Designing a minibinder against a DUF3304 domain-containing protein

The binder covers a patch of strands and loops where nonpolar side chains lie beside exposed backbone. This surface belongs to a DUF3304 domain-containing protein from Gammaproteobacteria, possibly one domain of it.

Target sequence: MTPSLSPTTDAVADMNQRRLFGGMALGMLGALMLSACQARQEMLSAPVAGYNHTSAAINWFSVNGAGGGNVGPHQGGGSQVCCGVVPRYWTPGLRAIVEWEKDSDPYSSKIWPEQSYSDAWTKRMEAKKRQYTRHKVTVEIPRYNEPGSLNVHFLPCNEVRVSATGITPGYAGYPYNFPMNMPEPKVCPD

Starting minibinder, 84 residues: MFKSKKEAKEFAVKIFRENGIDVKEKDVKVLLDPPLNASNYYGPFQVTFDGKTYILQLVRKKGKLSYRVQEVIDGFLKEIFSKD

Predicted complex (target, then binder):
């Protein structure tokens, strides 16, 4: 009967096909993984929202240069400013630069004796503005499954936290749980 | 601010070329289209060129158009150039 299907001929062709397929498959998988890594730079626009957990006023802020606006003491979540940017996909080390101007005594002008917007009042307001402080920090953005708004939380002692999740602050799975009226130490830690 | 998406992209190209990065319109993506009643606003912009990703933000200060351009590097937006 047929000795022609001997292992030598079919085995050689089969071994060559397996080595060629194995080499091509490994090369294709490697190229696909490299291409997927390079394609993950998709950026999305994101509304910016501020949450001020302190007794100071935030005259203005920015997150990565995107402006957030004014946030009064113990206020937040009522308005959003368009728009900053966030990656569609979170990666380890994702972070933001937050910059803001702080008014540590936001209610002092309510007790001034001068008539509002008079020359004397305006001069006093100019002196007050010289007491504002400017701050800039870099903070990490915690992991998110779905991106949403850029939420900036202002905390006592010039601390800041940022989220970019699609989860609304106060809902299950949001990365933070700061009270709106946080206790403020008289002396901030170094 | 702009009459069309094309005009907005042309402005973005001008900004990058003025700063030594020779991008084309095809390299510019408008990340946010204006609302129906605000046809003259486009931005922020993503610009992809020579394997790099940039974000252009437009800012109006004291009636003057300002901008900030940042590069996306390892989860960080690093400022490259700006105009106040």
């Amino acid at each position: 009967m047929t000795p022609s299907l001997s292992p030598t001929t079919d085995a050689v062709a089969d071994m060559n096909q397996r080595r060629l397929f194995g080499g091509m498959a490994l090369g294709m998988l490697g190229a696909l993984m490299l291409s997927a890594c390079q394609a993950r730079q998709e950026m999305l626009s994101a509304p910016v929202a501020g949450y001020n957990h302190t007794s100071a006023a935030i005259n203005w802020f920015s997150v990565n240069g995107a402006g957030g606006g004014n946030v009064g003491p113990h206020q937040g979540g009522g308005s959003q400013v368009c728009c900053g940017v966030v990656p569609r996909y979170w990666t380890p080390g994702l972070r933001a630069i937050v910059e803001w101007e702080k008014d540590s005594d936001p209610y002092s002008s309510k007790i001034w004796p001068e008539q509002s917007y008079s020359d004397a009042w305006t001069k006093r307001m100019e002196a007050k503005k010289r007491q504002y402080t400017r701050h800039k920090v870099t903070v990490e953005i915690p992991r998110y499954n779905e991106p949403g708004s850029l939420n900036v939380h202002f905390l006592p002692c010039n601390e800041v936290r940022v989220s970019a999740t699609g989860i609304t602050p106060g809902y299950a799975g949001y990365p933070y749980n700061f009270p709106m009226n946080m206790p403020e130490p008289k002396v901030c830690p170094d | 601010m702009f009459k069309s998406k094309k005009e907005a992209k042309e402005f973005a190209v001008k900004i990058f070329r003025e700063n030594g990065i020779d991008v084309k319109e095809k390299d510019v993506k408008v990340l946010l289209d204006p609302p129906l009643n605000a046809s003259n606003y486009y931005g922020p912009f993503q610009v992809t060129f020579d394997g790099k990703t940039y974000i252009l933000q437009l800012v109006r200060k004291k009636g003057k158009l300002s901008y900030r351009v940042q590069e996306v590097i390892d989860g960080f937006l690093k400022e490259i150039f700006s105009k106040d």

Every structure and binding effect here is computed, not measured. Each variant edits the working design, the best binder so far, and is compared with it.

What is the impact of Y42T and F76E on binding strength? Predicted binding falls sharply. The binder's Y42 has no steady contact, while F76 rests against target R95 and I97. The variant cannot be placed reliably, but putting a charge beside the nonpolar I97 is the likelier problem.

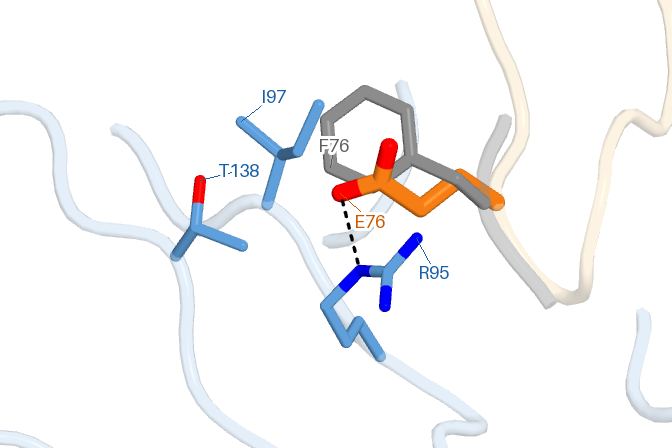
F76E near target R95, I97 and T138, with the old side chain gray, the new one orange and target residues blue. Each close-up shows one of several predicted models, with close polar atoms joined by dashes; the text goes by what most predictions agree on, which may be fewer bonds.

Should I55V, R68Q and Q70Y be avoided? As a set, yes: modelled binding drops steeply. Beforehand, I55 lies against target M43 and V85, R68 meets target G65, and Q70 hydrogen-bonds to the target's N64 backbone. No dependable complex emerges, perhaps because valine fills less space or tyrosine cannot reproduce that bond.

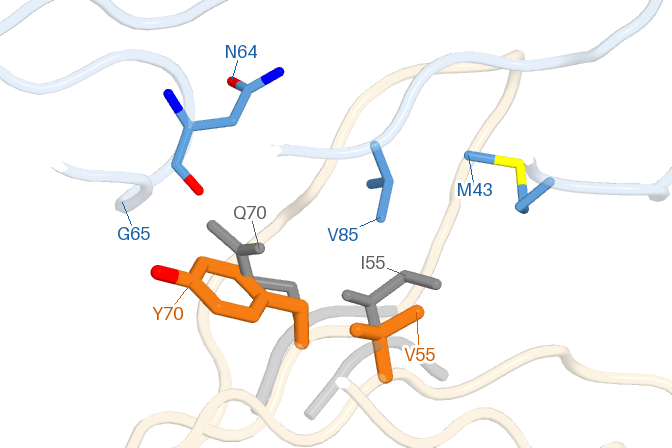
I55V and Q70Y overlaid on the earlier pose, with target M43, N64, G65 and V85.

Are Q46E, T53I and Q70Y worth making? Probably not; a large loss of binding is predicted. Q46 both touches target M43 and bonds to its backbone, while T53 only grazes target Q41. The new contacts are uncertain, but glutamate lacks glutamine's hydrogen-bond donor, and Q70's bond is again at risk.

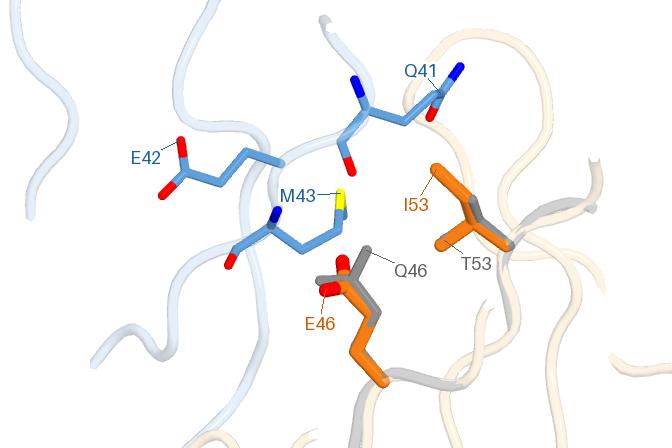
Q46E and T53I overlaid on the earlier pose, with target Q41, E42 and M43.

How do D74E and L77P affect binding? It is predicted to weaken greatly. Proline still meets target N64 as leucine does, and L31 gains target V85. However, position 74 loses its faint contact with target G93 and R95, and G75 loses its backbone bond to R95. Proline suits strands poorly and may distort this stretch.

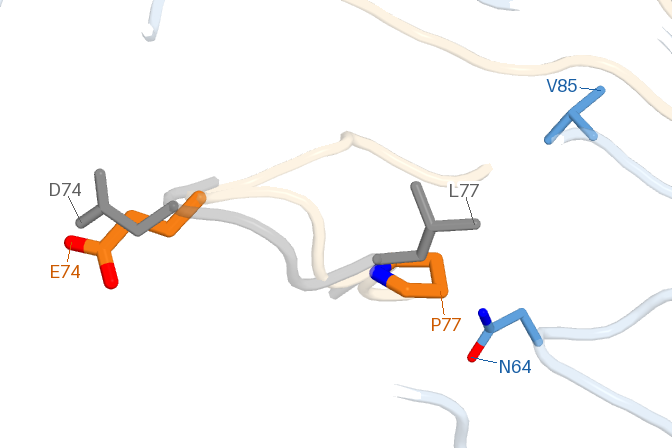
L77P and D74E with target N64 and V85.

Is there reason to avoid L31I and F76L? Not necessarily; predicted binding is about the same, though the edits are not kept. I31 extends from target M43 to L44 and S45, and L76 retains target R95 and I97. D74 gains a backbone bond to R95, while L32 loses target C82. Leucine appears an adequate nonpolar substitute at 76.

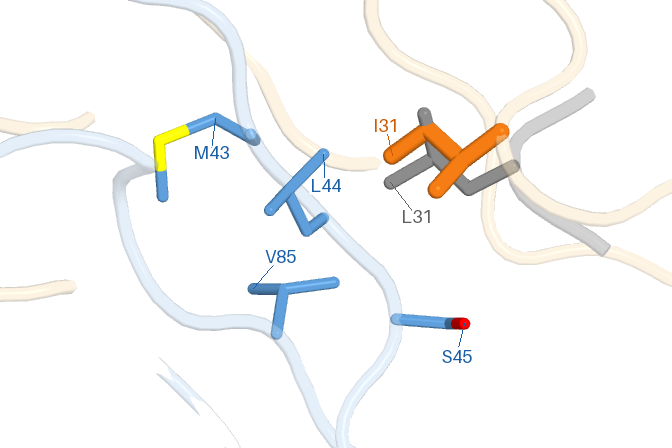
L31I with target M43, L44, S45 and V85.

Would Q46V, V72I and F76Q pay off? Probably not; computed binding is far weaker. Q46 and V72 both adjoin target M43, and F76 covers target R95 and I97. The variant has no trustworthy placement. Valine's side chain cannot hydrogen-bond and glutamine is a poor partner for I97, so either could contribute.

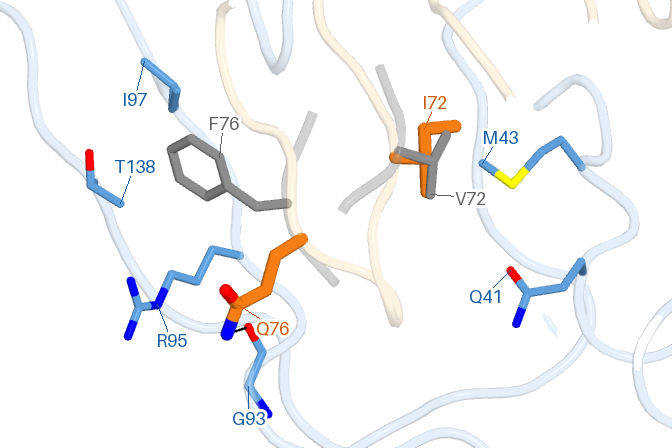
F76Q and V72I with target Q41, M43, R95 and I97.

What do Y42T, T48D and Q57R do to binding strength? It increases in the prediction, and all three enter the working design. Q57's bond to the target's C83 backbone gives way to R57 bonds with the N64 and G65 backbone, and R57 takes over from R68 against G65. D48 newly brushes target Q41, while position 42 still has no steady partner. Arginine's reach and hydrogen-bond donors plausibly help, though no edit is tested alone.

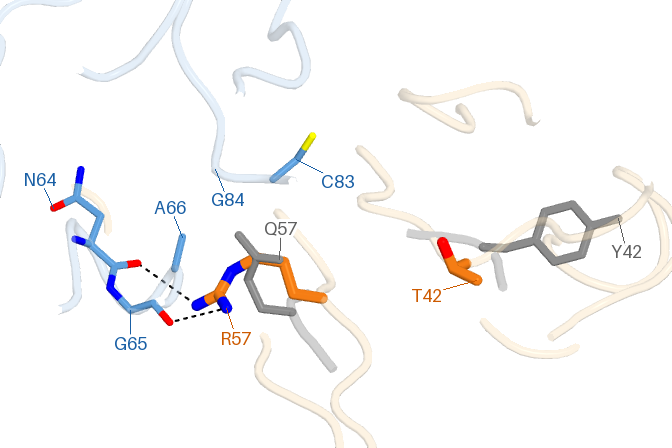
Q57R and Y42T with target N64, G65, A66 and C83.

Should L32K, Q70R and V72I be left out? Yes, together they greatly reduce predicted binding. L32 normally leans on target C82, Q70 bonds to target N64, and V72 meets target M43. With the new arrangement unresolved, added charge and crowding near M43 are only possible causes.

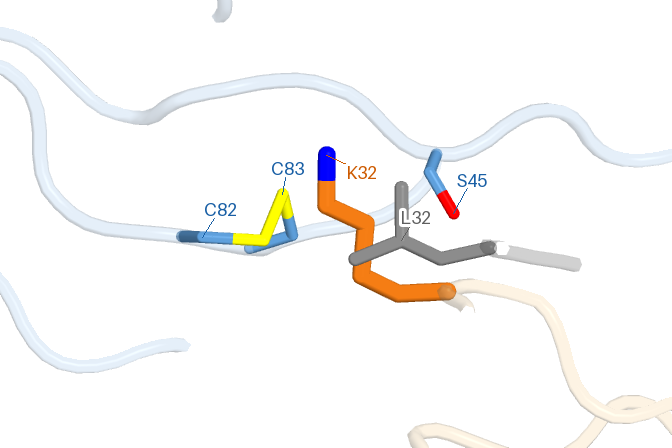
L32K with target S45, C82 and C83.

Are D48E and L77V worthwhile? Probably not; binding is expected to fall a long way. D48 only skims target Q41, whereas L77 sits against target N64. No convincing complex results, and the shorter valine may fail to reach the surface.

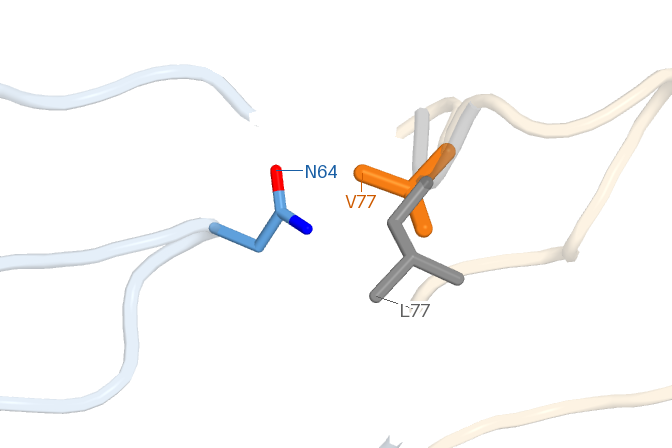
L77V overlaid on the earlier pose, with target N64.

What effect do L32F, I55A and F76L have? Modelled binding decreases severely. The original residues touch target C82 (L32), M43 and V85 (I55), and I97 (F76); their replacements cannot be located with confidence. Since F76L is tolerated in an earlier variant, suspicion falls on a gap left by alanine or the bulk of F32.

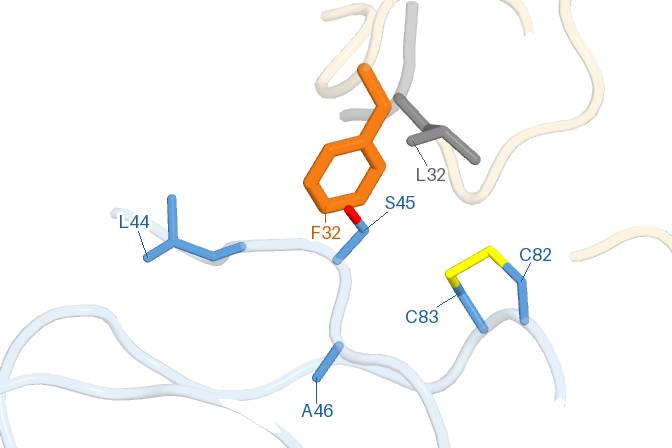
L32F overlaid on the earlier pose, with target S45, C82 and C83.

Should N40K and L77F be avoided? No, they boost predicted binding, and both join the working design. Where L77 meets only target N64, F77 also reaches M43 and V85, and R57 gains contact with target A66. Position 40 has no steady contact before or after, so the ring's wider nonpolar coverage is the likelier explanation.

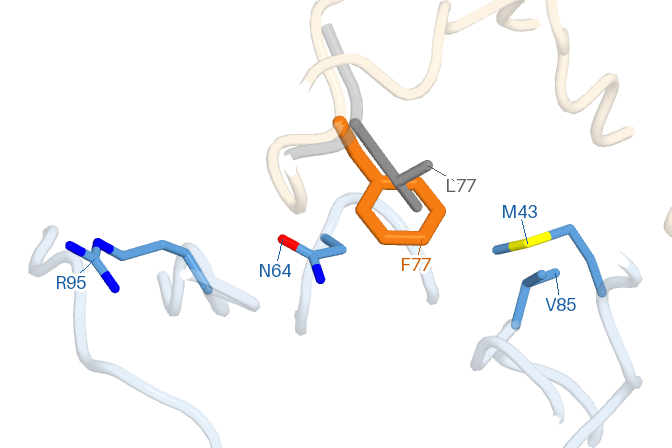
L77F with target M43, N64, V85 and R95.

Is it worth making R57Q, E71L and F76L? Probably, yes. A gain in binding is predicted, and all three are carried forward. The restored Q57 keeps arginine's bond to the target's N64 backbone and its contact with A66, while position 71 stays without a steady partner. L76 touches target R95 as well as I97, whereas F76 at this stage touches only I97. D74 gains a backbone bond to R95, and F77 loses target M43. A better fit around R95 may help, but the credit cannot be divided.

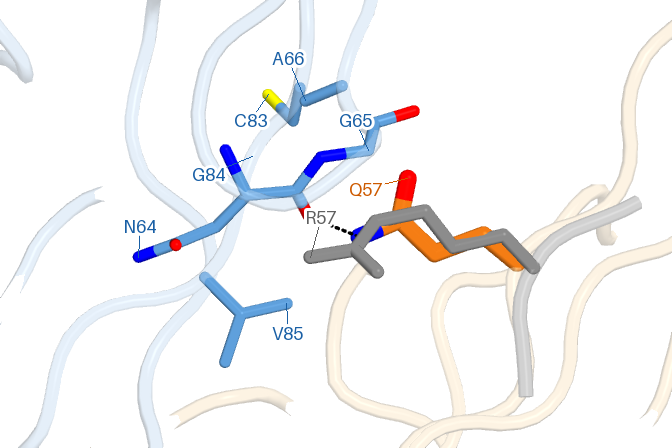
R57Q with target N64, G65, A66 and C83.

How does binding respond to L32D, Q46R and F77N? The prediction is a steep decline. L32 now only brushes the target, but Q46 bonds to the backbone of target Q41 and M43, and F77 covers target N64 and V85. The variant's position is uncertain; losing the ring or disturbing those bonds could explain the result.

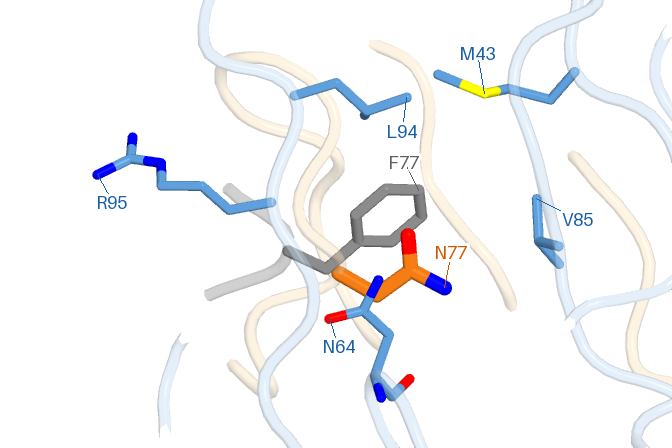
F77N overlaid on the earlier pose, with target M43, N64 and V85.

Should a designer steer clear of Q46G, I55L and Q57K? In combination, yes: computed binding plunges. Glycine removes Q46's bonding side chain, leucine changes the shape offered to target M43 and V85, and lysine replaces the amide bonded to target N64. No reliable structure shows which matters most.

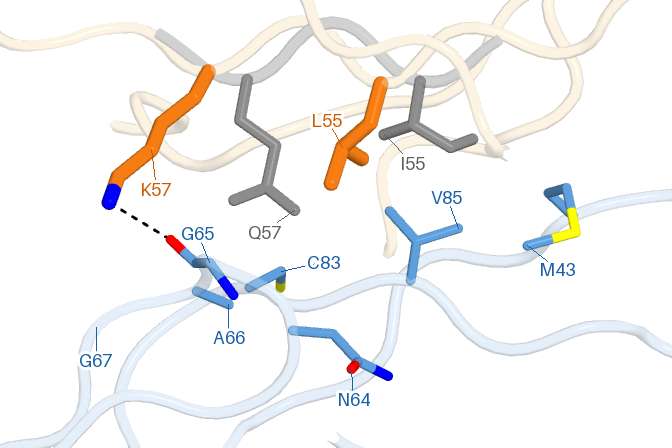
Q57K and I55L with target M43, N64, A66 and V85.

Do K29Y, L31Y and G75L earn a place? Probably not; much weaker binding is predicted. K29 forms a salt bridge with target E42, L31 contacts target M43, V85 and S45, and G75 pairs backbones with target R95. The new contacts are unknown, but Y29 lacks the charge, and larger side chains may disturb the loops at 31 and 75.

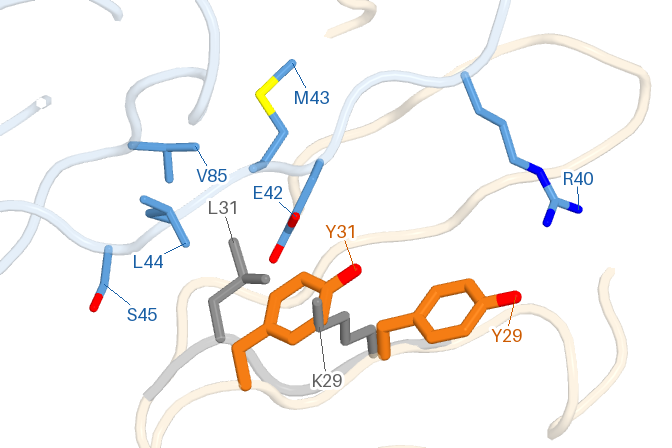
L31Y and K29Y overlaid on the earlier pose, with target E42, M43, S45 and V85.

The best design overall carries N40K, Y42T, T48D, E71L, F76L and L77F, with position 57 back at glutamine. It is predicted to bind far better than the start, and its interface is modelled with confidence.

Final sequence: MFKSKKEAKEFAVKIFRENGIDVKEKDVKVLLDPPLNASKYTGPFQVDFDGKTYILQLVRKKGKLSYRVQLVIDGLFKEIFSKD

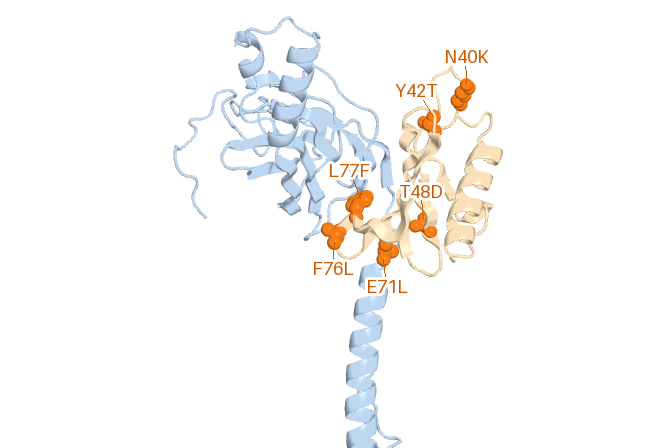
The final complex, with the target pale blue, the binder pale orange and side chains that differ from the start as orange spheres.

The predictions favor a nonpolar cover over target M43 and V85, supplied mainly by the binder's L31, P44, I55, V72 and F77. An aromatic ring does best at 77, where variants with proline, valine or asparagine fare badly. Position 76 suits leucine or phenylalanine against target R95 and I97.

Around this core, they favor hydrogen bonds to the target's backbone: glutamine at binder positions 46 and 70, and glutamine or arginine at 57. The binder's D74 and G75 backbone holds target R95, and K29 offers a positive charge to target E42. Because edits come in groups, the cautions are inferences: avoid replacing Q46 or Q70, reshaping I55 or V72, making 76 polar, or putting proline in the strand at 77.